Engineer: The target is tRNA (guanine-N(1)-)-methyltransferase from Crocosphaera subtropica.

Target sequence: MNIDVITLFPDFFTSGLQSGLLGKALANHIATVNLINPRDFALDKHHRVDDIPYGGGVGMVLKPEPIFAAVNSVHRLPSTQVILLTPQGSPLTQTTLQDLSTNYQQLILICGHYEGVDERIRYLADREISLGDFILTCGEIPALALINGVVRLLPGTVGKVESLKAESFEDGLLDYPQYTRPAVFQDWQIPEVLRSGNHQLIAQWRKEQQIQRTQQRRPDLWEKFEERRKQKIEDRKHEQAE

Starting minibinder: MEFRDEIARAKVNGIEYFLLVTDRDGRRRYFVFVFRDQGNGRLKPIEIHELDSEEELERYLREQPITEREPIRPRRR

Folding the sequences together gives this model.
């Protein structure tokens, strides 16, 4: 997969693309990330990429011309998504990451990190994606989050496909509590079931913890889980009746 | 801002021309980005020309070794 990032701050990505599983995946050529600076496409000798907003206001707005030129400097593969990272976009979800990792050969990411972008820059985008209902200083943070999440789902980044399927949000539940050594820390003991060596009891306890935690913390996810569970029960009844 | 639906290529030298038409202060501005193919699916701008009119733009393009033209359409939501 090719990922082309339109960013005024290429150096922002240096440590984030070199570290951990993402860094290893890129070093092993599971994906390629290219950084393209819109300042190289600026129309004037001062290399201006932003300007004051029409109608007034505080701060500077990212100009459309350098962004359009930068995006059009990339030859598109047959399956490409152009994505604008903006707080006005749809929330980034695991479902979105699965779609992007499965269905496209190339992602072109536009980092809008100023107080805004010229609205016409949206005309380049197939999608607008938000990290959440909050304002950040830059679009590079959401871009790195998207890159991390997409590359993680590509074959070869994580050793086992079954591990991806068992993760949080894959079945719509929050994760169960995890413990490691020591068994006692500051008089706090791990749950007895985890000391039992009984994998069936451990699996049952883990499922119960996921349900309880999801019900308490994310009733919205619990409702979606119950709807999917009811639908699967109805589907199995239909298949058995055939 | 307006774009032409077209990019022109000089395939012999790995040179591509991206045409940008914009309106600043009530006046049309015509720009040609001269891109060099990097051989990796990306183009590097090597020259940016501002031209005074569409007539000068078309004259400039006629002087270039253009062998192929492809439409480019800005995406809309």
């Amino acid at each position: 997969m090719n990922i082309d990032v339109i960013t005024l701050f290429p150096d922002f990505f240096t440590s984030g693309l070199q570290s951990g599983l993402l860094g290893k995946a890129l070093a092993n050529h599971i994906a390629t990330v290219n950084l393209i600076n819109p300042r190289d496409f600026a129309l004037d000798k001062h290399h201006r990429v932003d300007d004051i907003p029409y109608g007034g206001g505080v701060g500077m707005v990212l100009k459309p011309e350098p962004i359009f030129a930068a995006v059009n400097s990339v030859h598109r593969l047959p399956s490409t998504q152009v994505i604008l990272l903006t707080p006005q976009g749809s929330p980034l979800t695991q479902t979105t990451l699965q779609d992007l990792s499965t269905n496209y050969q190339q992602l072109i990411l536009i980092c809008g990190h100023y107080e805004g972008v010229d609205e016409r820059i949206r005309y380049l985008a197939d999608r607008e994606i938000s990290l959440g209902d909050f304002i950040l200083t830059c679009g590079e943070i959401p871009a790195l989050a998207l890159i991390n999440g997409v590359v993680r789902l590509l074959p070869g980044t994580v050793g086992k496909v079954e591990s991806l399927k068992a993760e949080s949000f894959e079945d719509g539940l929050l994760d169960y509590p995890q413990y490691t050594r020591p068994a006692v820390f500051q008089d706090w003991q791990i749950p007895e079931v985890l000391r039992s060596g009984n994998h069936q009891l451990i699996a049952q306890w883990r499922k119960e913890q996921q349900i309880q935690r999801t019900q308490q913390r994310r009733p919205d996810l619990w409702e979606k889980f119950e709807e999917r569970r009811k639908q699967k029960i109805e589907d199995r009844k239909h298949e058995q009746a055939e | 801002m307006e774009f032409r639906d077209e990019i022109a290529r000089a395939k012999v030298n790995g040179i591509e021309y991206f045409l940008l038409v914009t309106d600043r202060d009530g006046r049309r501005r015509y720009f040609v980005f001269v891109f060099r193919d990097q051989g990796n699916g990306r183009l590097k701008p090597i020259e940016i020309h501002e031209l005074d009119s569409e007539e000068e733009l078309e004259r400039y393009l006629r002087e270039q070794p253009i062998t192929e033209r492809e439409p480019i359409r800005p995406r809309r939501r």

Analyst: All structures and shifts in binding discussed here are computed predictions, not measurements.

Engineer: The first candidate makes the binder edits E16Q and R75N. What do the old residues touch, and what happens?

Analyst: E16 hydrogen-bonds to target H75 and rests against it. Binder R75 contacts target L124 and forms a salt bridge with target D126, though it lies near the target's like-charged R76. The candidate underperforms badly in silico, with no reliable placement on the target. Losing the salt bridge may contribute, but the edits cannot be separated. The start remains the working design.

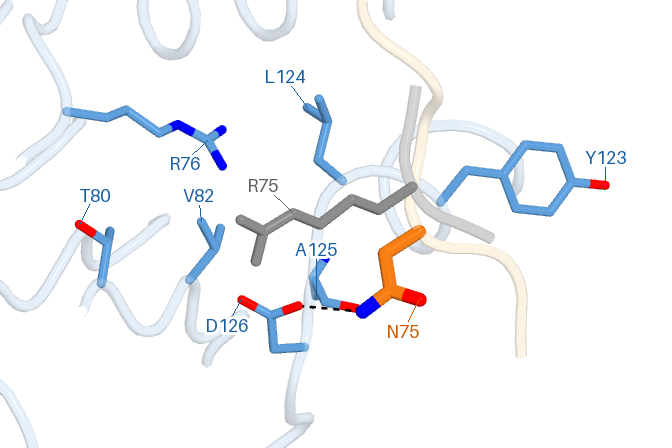
Binder edit R75N, with the old side chain gray, the new one orange, and target residues including R76, L124 and D126 blue. In every panel, a dashed line is a polar contact in that particular model; the text follows the consensus of the predictions, so the two can differ.

Engineer: What about R9K with R73D? Binder R9, in the first strand, grazes target H75, while R73 sits in a binder loop without a lasting contact.

Analyst: That pair is predicted to diminish binding sharply. No convincing bound arrangement emerges, and the sparse original contacts don't explain why.

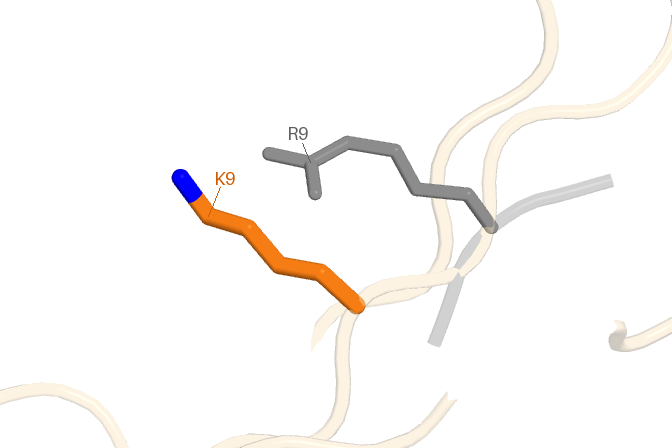
Binder edit R9K, with the old binder overlaid on the new pose and no target residue near enough to draw.

Engineer: And F18L with F33Y, in the binder's second and third strands?

Analyst: F18 lies against target F68, A69 and N72, and F33 against target F41, L43 and A69. This candidate probably underperforms in silico, so it is set aside. Y33 keeps its neighbours and adds a hydrogen bond to the backbone of target F41, but L18 no longer reaches target F68. The smaller leucine may cover that helix less well, although nearby contacts also rearrange.

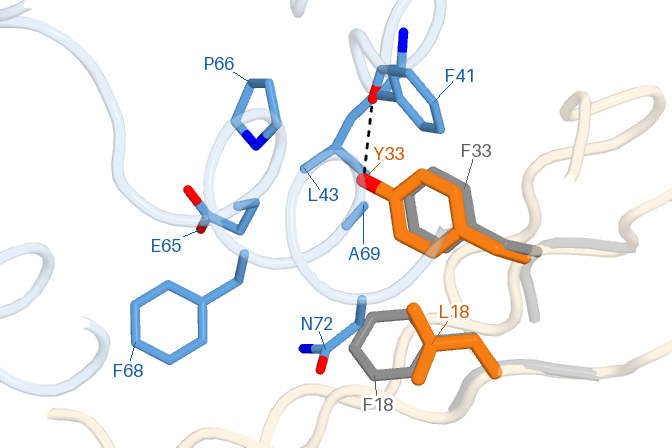
Binder edits F18L and F33Y among target residues including F41, L43, F68, A69 and N72.

Engineer: How do P74Y and R75E fare? In this binder loop, P74 has no regular partner, and R75 has its salt bridge to target D126.

Analyst: They are expected to reduce affinity greatly, and the binder's position becomes uncertain. Glutamate could turn the attraction to D126 into repulsion, but this pair alone cannot assign the blame.

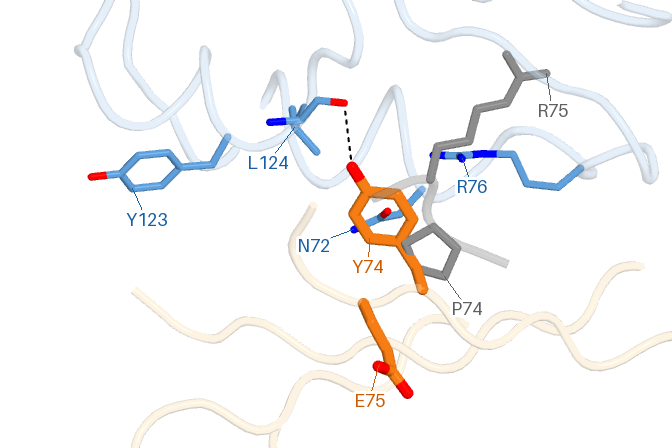
Binder edits P74Y and R75E near target N72, R76, Y123 and L124, with the old binder overlaid on the new pose.

Engineer: Take E6L in a binder loop and H49Y in the fourth strand. Neither old residue consistently touches the target.

Analyst: This candidate underperforms by a wide margin in silico. There is no trustworthy complex to inspect, and the contacts offer no explanation. Residues outside an interface can still matter, perhaps by supporting the fold.

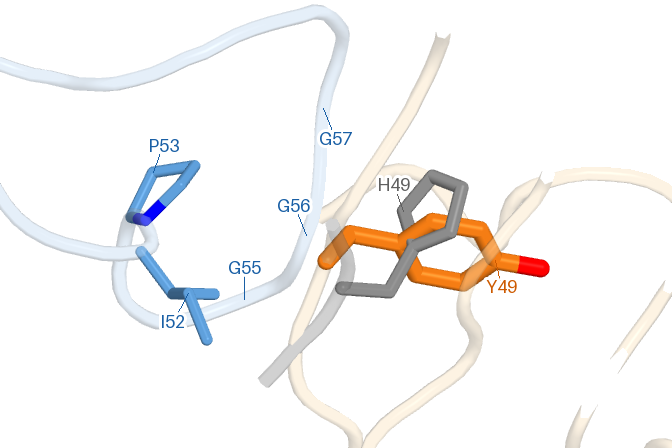
Binder edit H49Y near target I52, P53 and G55 to G57, with the old binder superimposed on the new pose.

Engineer: What happens with E16L and I48K? Binder E16 has its hydrogen bond to target H75, and I48, in the fourth strand, skims target D40 through L43.

Analyst: Together they are predicted to diminish binding, and the docking is unresolved. Leucine cannot make that hydrogen bond, and lysine brings charge toward a partly hydrophobic patch, so either could be responsible. The working design is still the start.

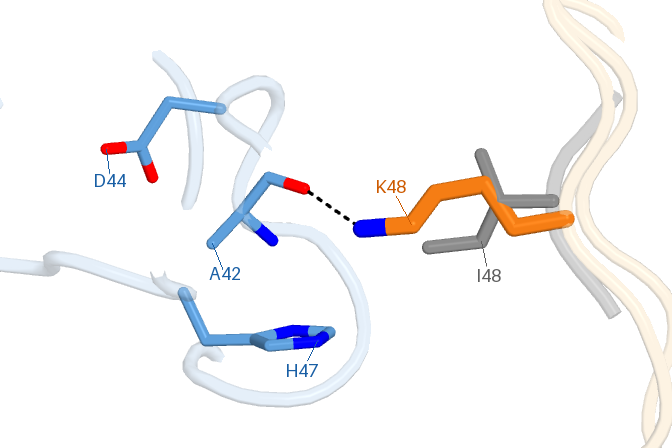
Binder edit I48K near target A42, D44 and H47, with the old binder overlaid on the new pose.

Engineer: What about T22S and R24Y, both in the binder's second strand?

Analyst: T22 touches and hydrogen-bonds to target E65, while R24 sits close to target K63, another positive charge. The candidate outperforms the start in silico and becomes the working design. S22 keeps the bond to E65, and Y24 hydrogen-bonds to both K63 and E65. A neutral hydroxyl can both donate and accept, so tyrosine plausibly suits this charge pair while removing a repulsion. Neither edit is isolated, however, so the credit belongs to the pair.

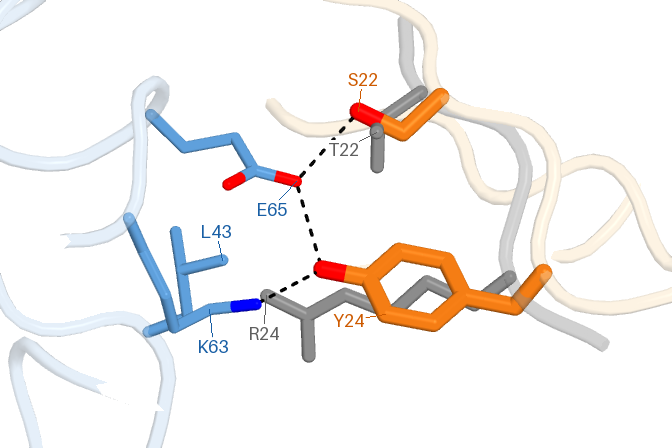
Binder edits T22S and R24Y beside target L43, K63 and E65.

Engineer: Now R73D alone, at a binder loop position that still lacks a stable target contact?

Analyst: Affinity is expected to stay about level, and the edit is not kept. D73 finds no partner either. That casts suspicion on R9K in the earlier pairing, although the working design has changed since then.

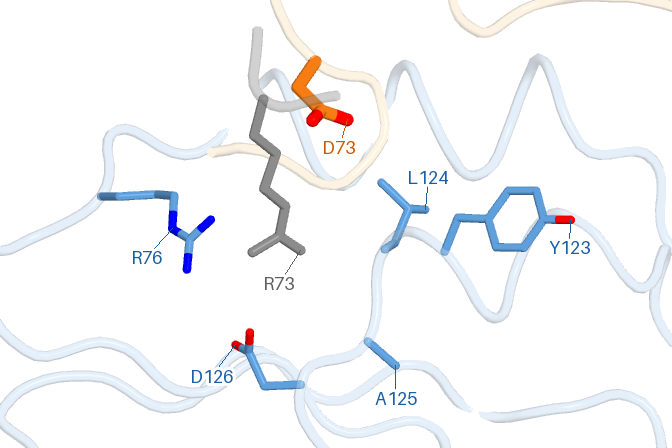
Binder edit R73D with target R76 and Y123 to D126.

Engineer: How about F35M with P45V? Binder F35, in the third strand, meets target F41, A69 and S73. P45, in the fourth, lies against target D40 and F41.

Analyst: The combination is expected to reduce affinity. V45 retains both of proline's contacts, whereas M35 holds only target S73. Lost aromatic packing is the likelier cause, as a flexible methionine offers less flat surface than a ring.

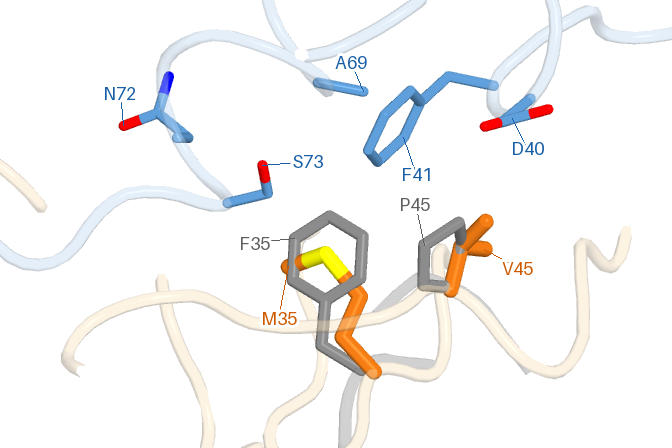
Binder edits F35M and P45V with target D40, F41, A69, N72 and S73.

Engineer: And F33W alone, where the binder's phenylalanine sits on target F41, L43 and A69?

Analyst: It roughly matches the working design in silico and is not adopted. Tryptophan keeps those contacts, reaches target E65 and hydrogen-bonds to the backbone of target F41. Meanwhile binder L20 loses target F68, which may offset the additions.

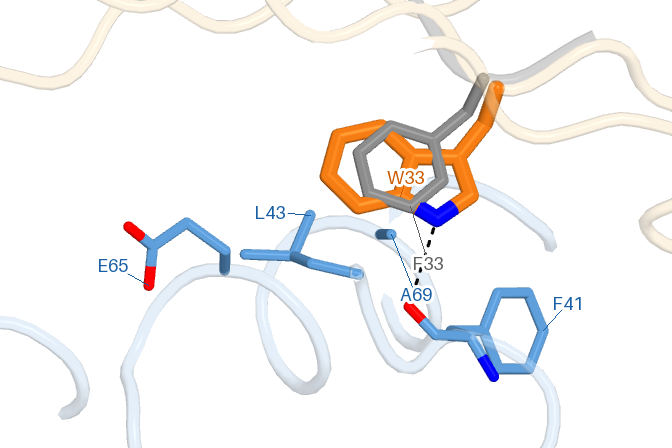
Binder edit F33W beside target F41, L43, E65 and A69.

Engineer: Consider Y24R with I72R. Binder Y24 hydrogen-bonds to target K63 and E65, and I72, in a binder loop, just brushes target N72.

Analyst: These edits are predicted to diminish binding severely, leaving no dependable pose. Arginine at 24 presumably restores the repulsion with K63 and forfeits the hydroxyl's bonds, though I72R may add a cost of its own.

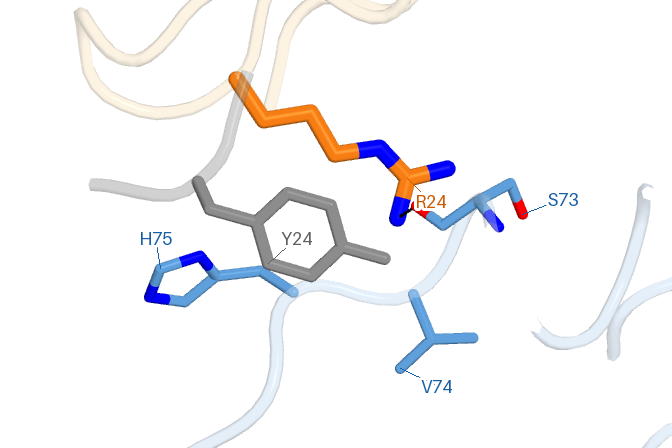
Binder edit Y24R near target S73, V74 and H75, with the old binder superimposed on the new pose.

Engineer: What does F35T do by itself, replacing the binder ring that touches target F41, A69 and S73?

Analyst: In silico, it underperforms. T35 makes no persistent contact with the target. This isolates position 35, and suggests that a short polar side chain cannot span the surface that phenylalanine covers.

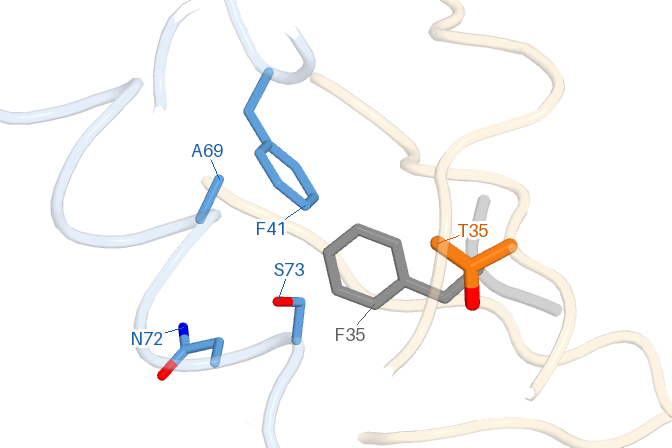
Binder edit F35T with target F41, A69, N72 and S73.

Engineer: And F35M with I72V? Binder F35 has those same partners, and I72 its glancing contact with target N72.

Analyst: This pair is expected to reduce affinity too. V72 settles against N72, but M35 again keeps only target S73. Every replacement of binder F35 gives up its packing on target F41 and A69, which points to a shared cause.

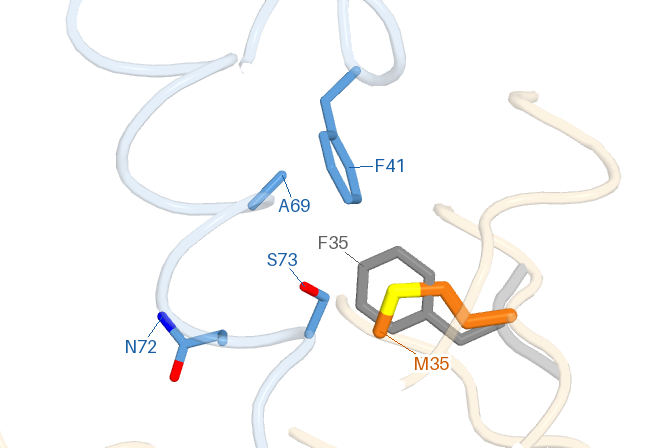
Binder edit F35M with target F41, A69, N72 and S73.

Engineer: What about E16N with R76V? Binder E16 bonds to target H75, and the binder's own R76, in a loop, leans on target Y123.

Analyst: The edits are predicted to diminish binding, so the working design stands. Neither new residue maintains a target contact. Both are shorter than the originals and may simply fall short of their partners, though their separate costs are unknown.

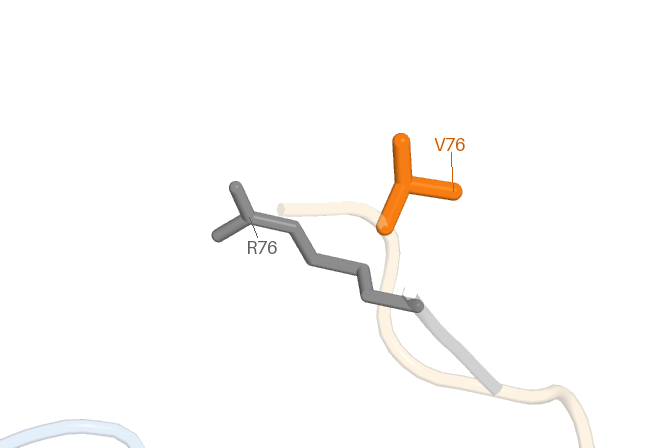
Binder edit R76V, with the old binder overlaid on the new pose and no target residue within drawing range.

Engineer: Suppose F33W comes with P74Y. Binder F33 rests on target F41, L43 and A69, while P74 has no settled contact.

Analyst: That candidate slightly outperforms the working design in silico and replaces it. W33 again bonds to the backbone of target F41. Y74 lies against target F68, Y123 and L124 and hydrogen-bonds to target N72. Since F33W alone makes little difference, the gain probably comes from tyrosine covering this hydrophobic patch, alone or together with W33. It also makes R75E the likelier culprit in the earlier P74Y candidate.

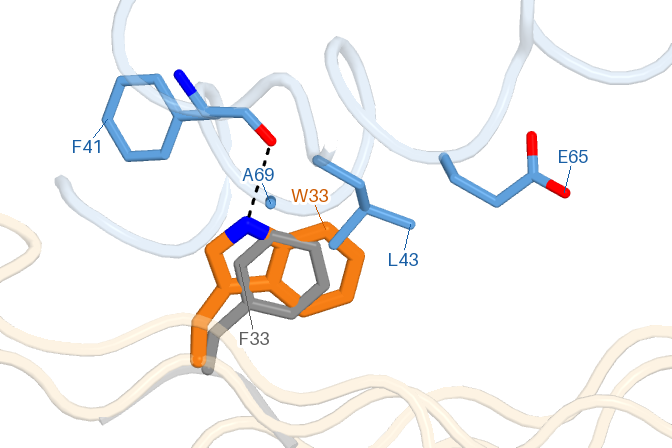
Binder edit F33W among target F41, L43, E65 and A69.

Engineer: What about P45V alone? The binder's proline now touches only target F41.

Analyst: It is expected to enhance affinity and is carried forward. V45 also touches only F41, so the contacts don't explain the gain. Valine favors strands and restores a backbone NH that proline lacks, which might steady the fourth strand. This also supports blaming F35M when the two came together.

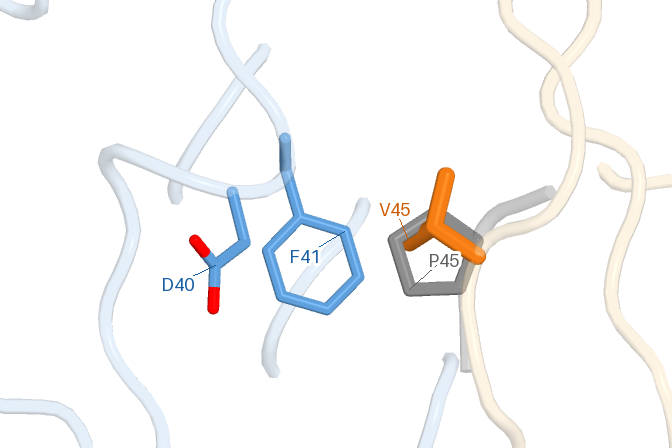
Binder edit P45V beside target D40 and F41.

Engineer: Which design ranks highest overall?

Analyst: The one carrying T22S, R24Y, F33W, P45V and P74Y. Together these edits are predicted to boost binding greatly over the start, with moderate confidence in the modelled interface.

Final sequence: MEFRDEIARAKVNGIEYFLLVSDYDGRRRYFVWVFRDQGNGRLKVIEIHELDSEEELERYLREQPITEREPIRYRRR

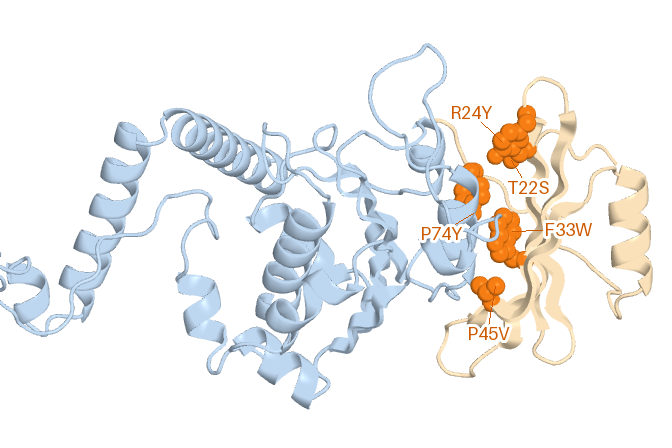
The whole final complex, with the target pale blue, the binder pale orange and side chains that differ from the start as orange spheres.

Engineer: So what does this target want from a binder?

Analyst: The predictions favor a sheet with an aromatic face. Binder F18 covers target F68, A69 and N72, while binder positions 33 and 35 flank target F41. Phenylalanine or tryptophan serves at 33, and phenylalanine leads the residues tried at 35. Beside them, valine is preferred to proline at 45, and a loop tyrosine at 74 extends the packing to target Y123 and L124.

Around that core, they favor polar groups with suitable reach: hydroxyls at binder 22 and 24 for the target's K63 and E65 pair, and glutamate at 16 for target H75. Binder G41 and L43 add backbone hydrogen bonds to target H75 and S73, respectively.

They argue against smaller, nonaromatic residues at binder 35. More tentatively, because the evidence comes from paired edits, they disfavor a positive charge beside target K63, a negative one facing target D126, shrinking binder F18, and replacing binder R9 or E16.